# Nanobody design against Annandia uS10

The target is small ribosomal subunit protein uS10 from Annandia: MNNLILRIIFKSFNFNLIYNEMIKIIEIVYLNGSNIRGPVCLPTKIEKFTLLTSPHTHKDSRDQYEIRTYKRFIDIIEPNEKIIESLMHIDLIAGVDINISVH

The starting nanobody, numbered sequentially along its chain: QVQLQESGGGLVQAGGSLTLSCAVSGLTRGLLADGWFRQAPGKEREFVAAIRRRSGSTYYTDSVKGRFTISRDNAKNTVFLQMNSLKPEDTAVYYCAANYFEEPPVLRRSEFMRYWGQGTQVTVSS

A model of the two together, with the target as the first chain:
Amino acid sequence: MNNLILRIIFKSFNFNLIYNEMIKIIEIVYLNGSNIRGPVCLPTKIEKFTLLTSPHTHKDSRDQYEIRTYKRFIDIIEPNEKIIESLMHIDLIAGVDINISVH
Amino acid sequence: QVQLQESGGGLVQAGGSLTLSCAVSGLTRGLLADGWFRQAPGKEREFVAAIRRRSGSTYYTDSVKGRFTISRDNAKNTVFLQMNSLKPEDTAVYYCAANYFEEPPVLRRSEFMRYWGQGTQVTVSS
């Protein structure tokens, strides 16, 4: 387990939810004696959609919808067994996608 | 795990000055920003000032720009708010806060501050 770096990538449509999940993991890592690099903000993905409206809609308003995906990551430096165990038992909040990669 | 203790509040006449201090102790590893917020009676807690620990960059709400200065003593792990030219509308309970995030939009929002002090009263009389 030495020299291991775990990257945890968070994605969500909700700005507040992503930070709430990050705090949980950050505190677990520091309480168990490891260090973090980050958090790092990655580019927000913006997907725009235009919908055709009925003939009864107003003409001068925007008929666009957008979906924003916020993305952040943290790197956990040399996590110990306690941290790994805690990550496996973490309660995931609906609306936040978490991916873990090893480096 | 992290304790914040404010001091330096009190009663002062309009036009006067006060320096607030906030001692930060405990497991402070990983904290990236400190801030000051205030709450007047019957109002919501509002952002006053923030400082990023790594860069030293500072941020202020518009009503205090040019009058208040946030600073930090890294050796003592202490955050200060120098308040000059005080006005009666500055009357509030002042809270120091700390968090793990340094992004400017997050620094101004109380919901992202992980640790809070108990508050110190500042009263500015006319």

All structures here are computed, as is every verdict on whether binding rises, falls or holds; nothing is measured.

## CDR1 and CDR3 across the target's helix and strands

Round 1 evaluates G30D/E103R/R114L. This binder is predicted to bind far more weakly than the running best, here the starting design. In that design, CDR1's G30 only grazes target Y30. In CDR3, E103 hydrogen-bonds to target Y19 and forms a salt bridge with target R72, while R114 pairs with target E27. The variant has no reliable pose. An arginine at 103 would face another positive charge, a plausible cause, but the replacements are not tested separately.

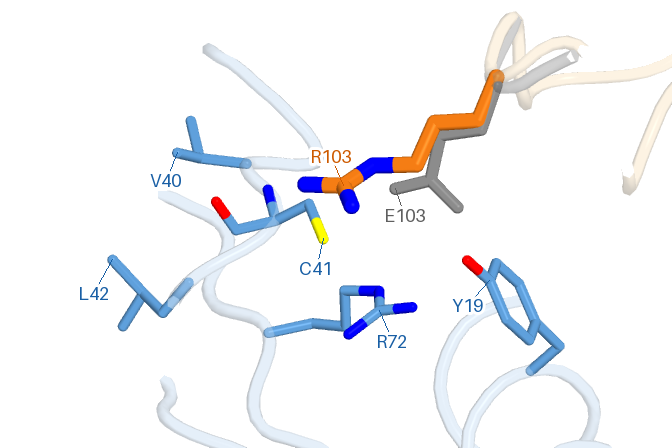
E103R laid onto the earlier pose near target Y19, C41 and R72, with the old side chain gray, the new one orange and target residues blue. Only one of the repeated predictions is pictured each time, with dashes for its possible hydrogen bonds; the discussion ignores those that don't recur across predictions.

In round 2, grafting R29T/Y100L/E103G onto the running best is predicted to loosen its grip greatly. CDR1's R29 hydrogen-bonds to target N35 and to the backbone of target Y30 and S34, and CDR3's Y100 rests on target I26 and E27. Threonine probably lacks arginine's reach, leucine offers less surface than tyrosine, and glycine cannot pair with target R72. No dependable pose emerges to show which loss matters most.

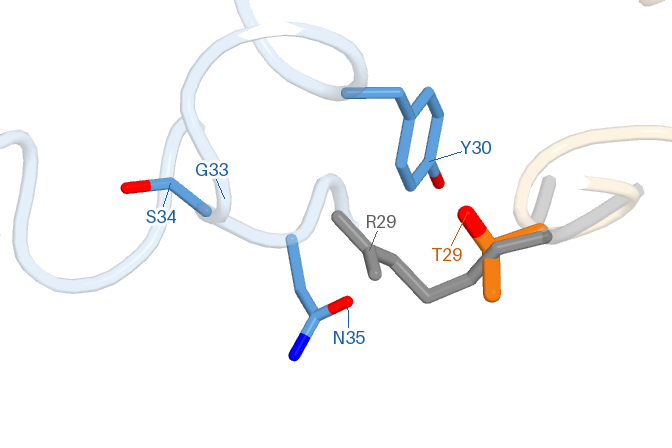
R29T laid onto the earlier pose beside target Y30, S34 and N35.

The likely effect of L32K/N99D/R114L, in round 3, is that binding gets stronger. At CDR1 position 32, leucine only brushes target G38 and P39, whereas lysine lies against P39. In CDR3, N99 has no steady partner, but D99 touches target Y19 and hydrogen-bonds to it, while binder E103 loses its own bond to that tyrosine. L114 gives up the salt bridge and sits against target I23 and E27. Binder Y100 also gains contact with target I23 and Y30.

A charged acceptor for the tyrosine hydroxyl and more nonpolar cover on the helix could both help, though no single replacement can take the credit. The presence of R114L here suggests that round 1's trouble lies with its other replacements. All three changes carry forward into the new running best.

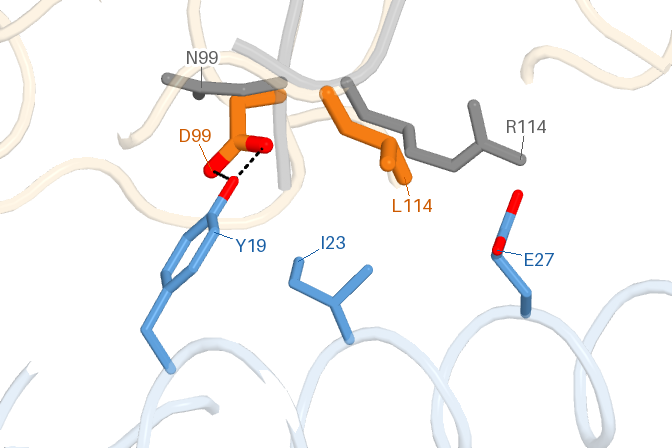
R114L and N99D with target Y19, I23 and E27.

## CDR3 along the helix from target F15 to E27

Round 4 tests the V106L variant, and the predicted strength of binding grows. Both valine and leucine at this CDR3 position touch target F15, and the only other difference is that binder F101 loses contact with F15. The contacts alone do not explain the gain, but the longer leucine may fit the aromatic ring more closely. V106L joins the running best.

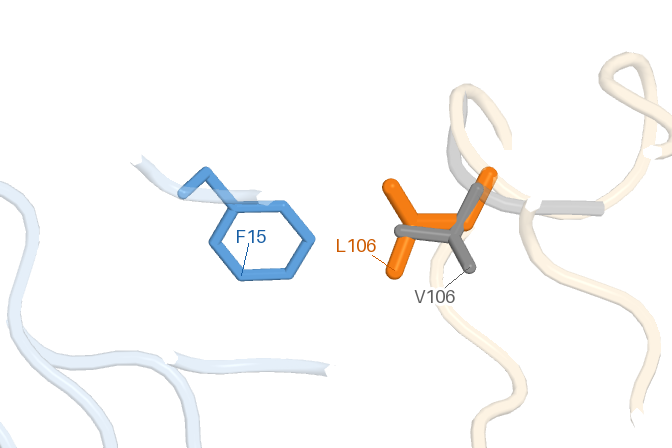
V106L beside target F15.

Round 5 evaluates D34N/D99N/L114K. This binder is expected to bind far more weakly than the running best, and it cannot be placed with confidence. Binder D34, in CDR1, has no steady target contact to lose. D99N removes the charge from the partner of target Y19, and L114K puts a charged chain beside nonpolar target I23. Either could be costly, as could an indirect effect of D34N.

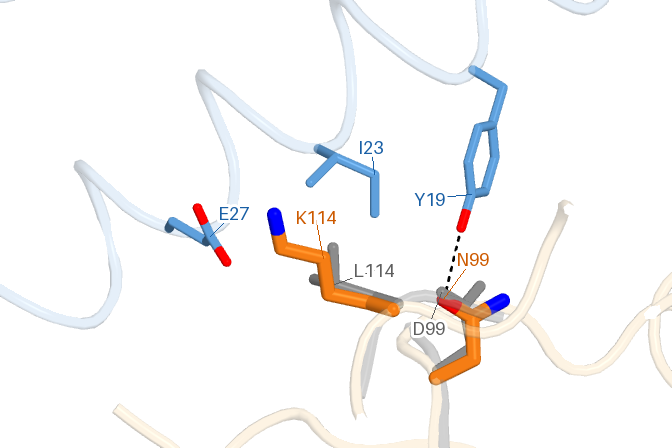
L114K and D99N near target Y19, I23 and E27.

Grafting D34M/L106V/S110P onto the running best in round 6 loosens its modelled grip. Binder position 34 and CDR3 position 110 make no steady target contact before or after. V106 still touches target F15, while binder E103 loses contact with target C41. Undoing round 4 may be enough to explain the decline, so the other two replacements are hard to judge.

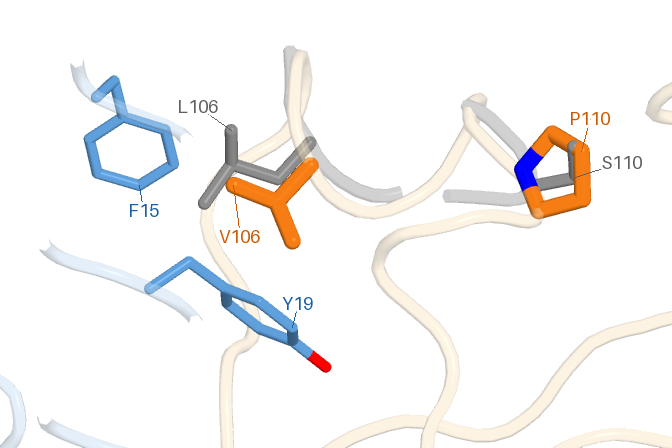
L106V and S110P with target F15 and Y19.

In round 7, the likely effect of Y100I/L106I/F112W is that binding gets much weaker. In the running best, Y100 spreads over target I23, I26, E27 and Y30. CDR3's F112 lies against target F15, N16 and Y19, with a backbone hydrogen bond to Y19. The replacements all remain hydrophobic, yet no trustworthy pose results. Shape may be the issue, since isoleucine branches close to the backbone and tryptophan needs more room than phenylalanine.

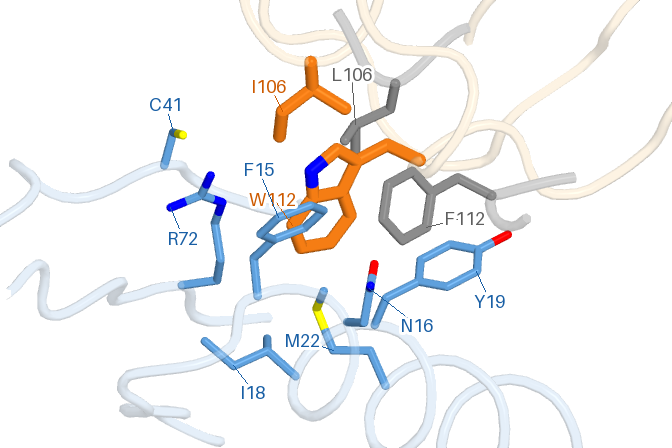
F112W and L106I near target F15, N16 and Y19.

For round 8's E103D/F112H/L114G variant, the predicted strength of binding shrinks sharply. Aspartate keeps the charge at binder position 103 but has less reach toward target R72. Histidine makes the ring at 112 smaller and more polar, and glycine removes the side chain that covers target I23 and E27. With the pose uncertain, each remains only a possible cause.

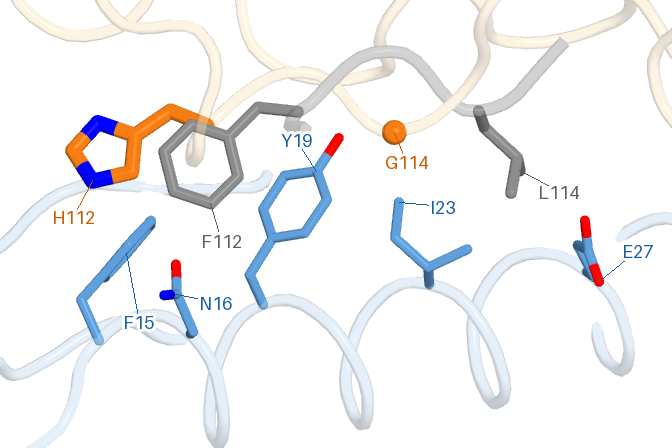
F112H and L114G with target F15, N16, Y19, I23 and E27.

Round 9 evaluates F112E alone. This binder is predicted to bind far more weakly than the running best, with no reliable pose. A carboxylate replaces the ring that sits against target F15, N16 and Y19. Taken with the tryptophan and histidine variants, this suggests a site suited to a nonpolar ring of phenylalanine's size, although only glutamate is tested on its own.

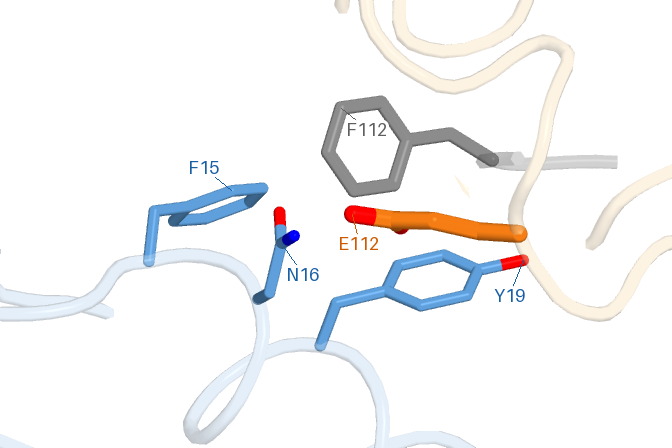
F112E laid onto the earlier pose beside target F15, N16 and Y19.

## The patch around target M22 and P39

In round 10, grafting D99S/F101T/L106R onto the running best greatly loosens its predicted grip. CDR3's F101 spans target Y19, M22 and I23 in the helix and P39 in a loop, a largely nonpolar patch that small, polar threonine would cover poorly. Serine also drops the charge next to target Y19, and arginine brings one to target F15. The model settles on no clear pose, so these effects cannot be separated.

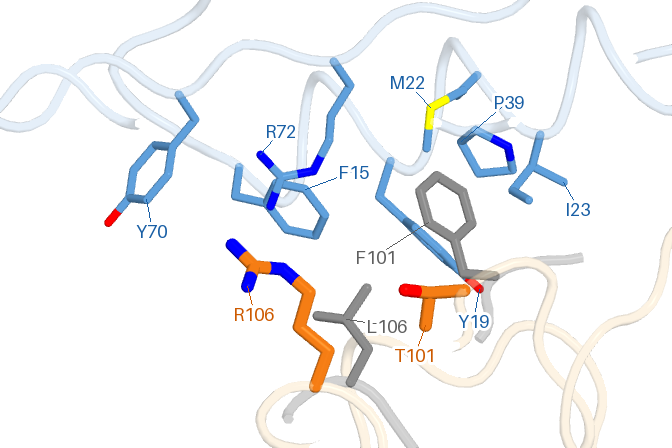
F101T and L106R with target F15, Y19, M22, I23 and P39.

The likely effect of G30A/F101M/Y115S, in round 11, is that binding gets much weaker. Binder A30 makes fuller contact with target Y30 than glycine does, and M101 touches the same residues as phenylalanine. At the end of CDR3, S115 loses tyrosine's hydrogen bond to target E27. Binder K32, Y100 and E103 also come away from target P39, Y30 and C41, respectively. The missing bond and a looser fit from flexible methionine may both contribute.

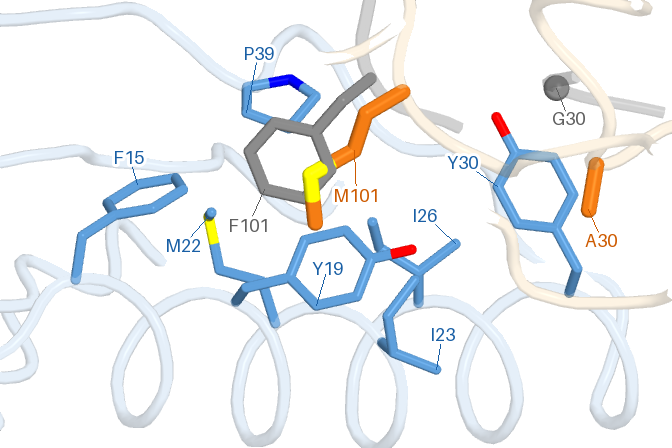
F101M and G30A near target Y19, M22, I23, Y30 and P39.

Round 12 tests the F101T variant, and the computed strength of binding shrinks sharply. Without the ring between the target's helix and P39, the binder has no dependable pose. This replacement could by itself account for round 10, which therefore says little about D99S or L106R.

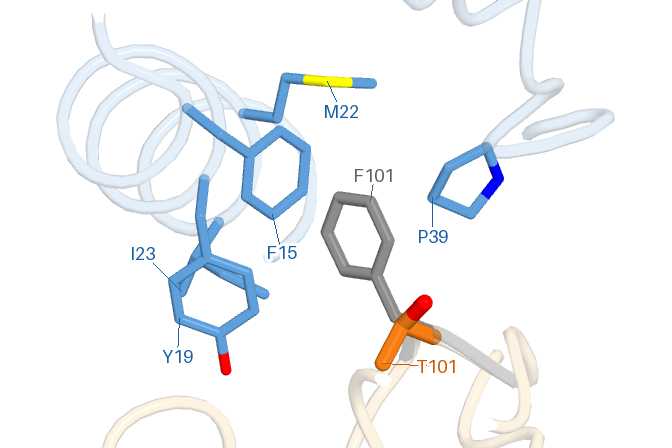
F101T laid onto the earlier pose among target Y19, M22, I23 and P39.

Round 13 evaluates F101L. This binder is expected to bind more weakly than the running best, though the loss is smaller than with threonine. Leucine still touches target Y19, M22, I23 and P39, but binder K32 and E103 lose target P39 and C41, as in the methionine variant. Nonpolar bulk seems to preserve the pose, while the flat ring may seat the neighboring residues better.

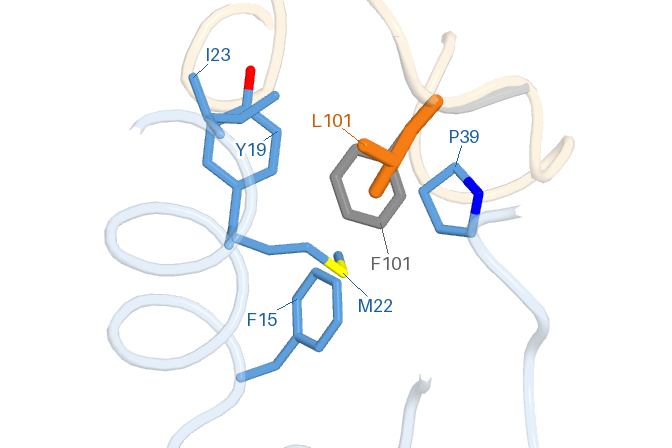
F101L against target Y19, M22, I23 and P39.

## Polar contacts on the helix and the CDR1 edge

Grafting D99N/L106V/L114R onto the running best in round 14 is predicted to loosen its grip greatly. These reversions leave only K32 differing from the start. Binder N99 loses target Y19, V106 touches target F15 and Y19, and R114 trades contact with target I23 for its old salt bridge to E27. Hydrogen bonds from binder E103 to target Y19 and from binder R109 to target N16 return, but binder Y100 leaves target I23 and binder K32 leaves target P39. The restored polar contacts apparently do not make up for what is lost, and K32 seems insufficient alone.

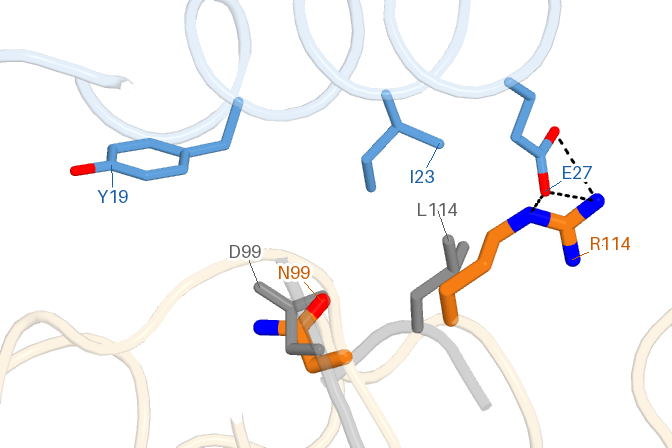
L114R and D99N with target Y19, I23 and E27.

In round 15, the likely effect of R29T/G30Q/F101L is that binding gets much weaker. Binder Q30 touches and hydrogen-bonds to target Y30, but T29 keeps none of arginine's contacts with target Y30, S34 and N35. L101 no longer reaches target I23, and the K32 and E103 contacts lost in round 13 are missing again. Since F101L alone costs less, the CDR1 pair probably adds to the loss, most plausibly through R29's missing hydrogen bonds.

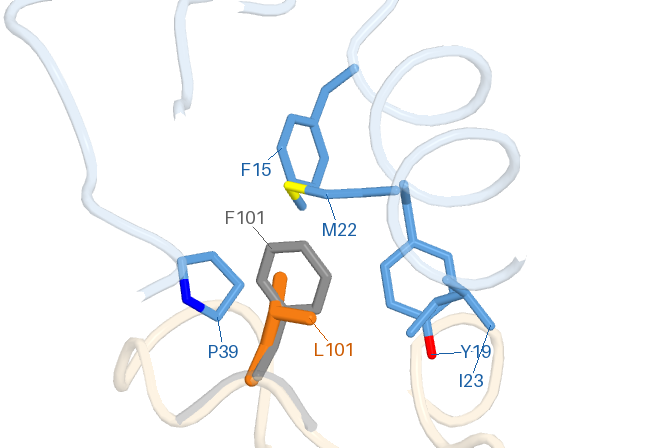
F101L near target Y19, M22, I23 and P39.

For round 16's K32Y variant, the predicted strength of binding shrinks sharply. Lysine's slender chain lies along target P39, whereas the tyrosine variant has no reliable pose. Aromatic rings often stack well on proline, so the old contact does not explain this result. The ring may be too bulky for a spot that accommodates leucine or lysine.

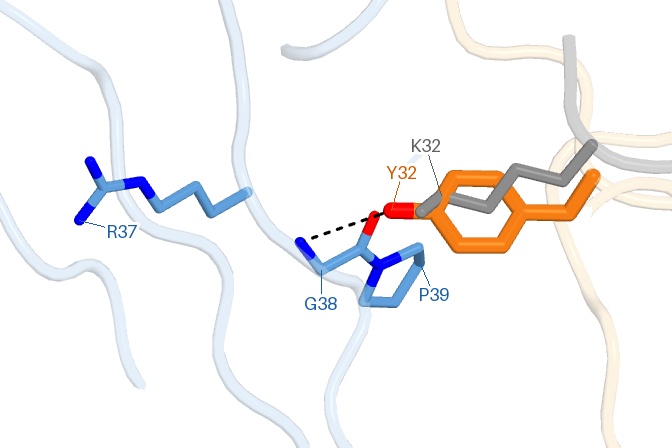
K32Y beside target R37, G38 and P39.

## What the target wants

The best design overall comes from round 4 and carries L32K/N99D/V106L/R114L. It has a confidently modelled interface and is predicted to bind far more strongly than the start.

Its sequence is: QVQLQESGGGLVQAGGSLTLSCAVSGLTRGLKADGWFRQAPGKEREFVAAIRRRSGSTYYTDSVKGRFTISRDNAKNTVFLQMNSLKPEDTAVYYCAADYFEEPPLLRRSEFMLYWGQGTQVTVSS

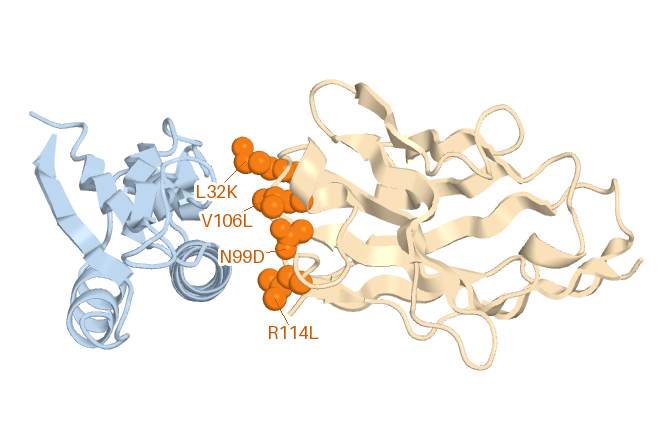
The whole final complex, with the target pale blue, the binder pale orange and side chains that differ from the start shown as orange spheres.

The predictions favor a CDR3 that covers the target's helix with well-fitted hydrophobic side chains. The clearest cases, each backed by single replacements, are phenylalanine at binder position 101 between target Y19, M22, I23 and P39, phenylalanine at 112 against target F15, N16 and Y19, and leucine over valine at 106 beside target F15. Combined changes also point to tyrosine at 100 and leucine at 114 around target I23 and E27.

Around this core, the predictions favor binder D99 facing target Y19, binder E103 paired with target R72, binder Y115 bonded to target E27, and binder R29 reaching target Y30, S34 and N35. These preferences are less certain because none is tested alone. The changes to avoid are a smaller or polar side chain at binder position 101, an acid at 112 and tyrosine in place of the slim lysine at 32. An added salt bridge or hydrogen bond is no assurance of better predicted binding when nonpolar cover is lost along with it.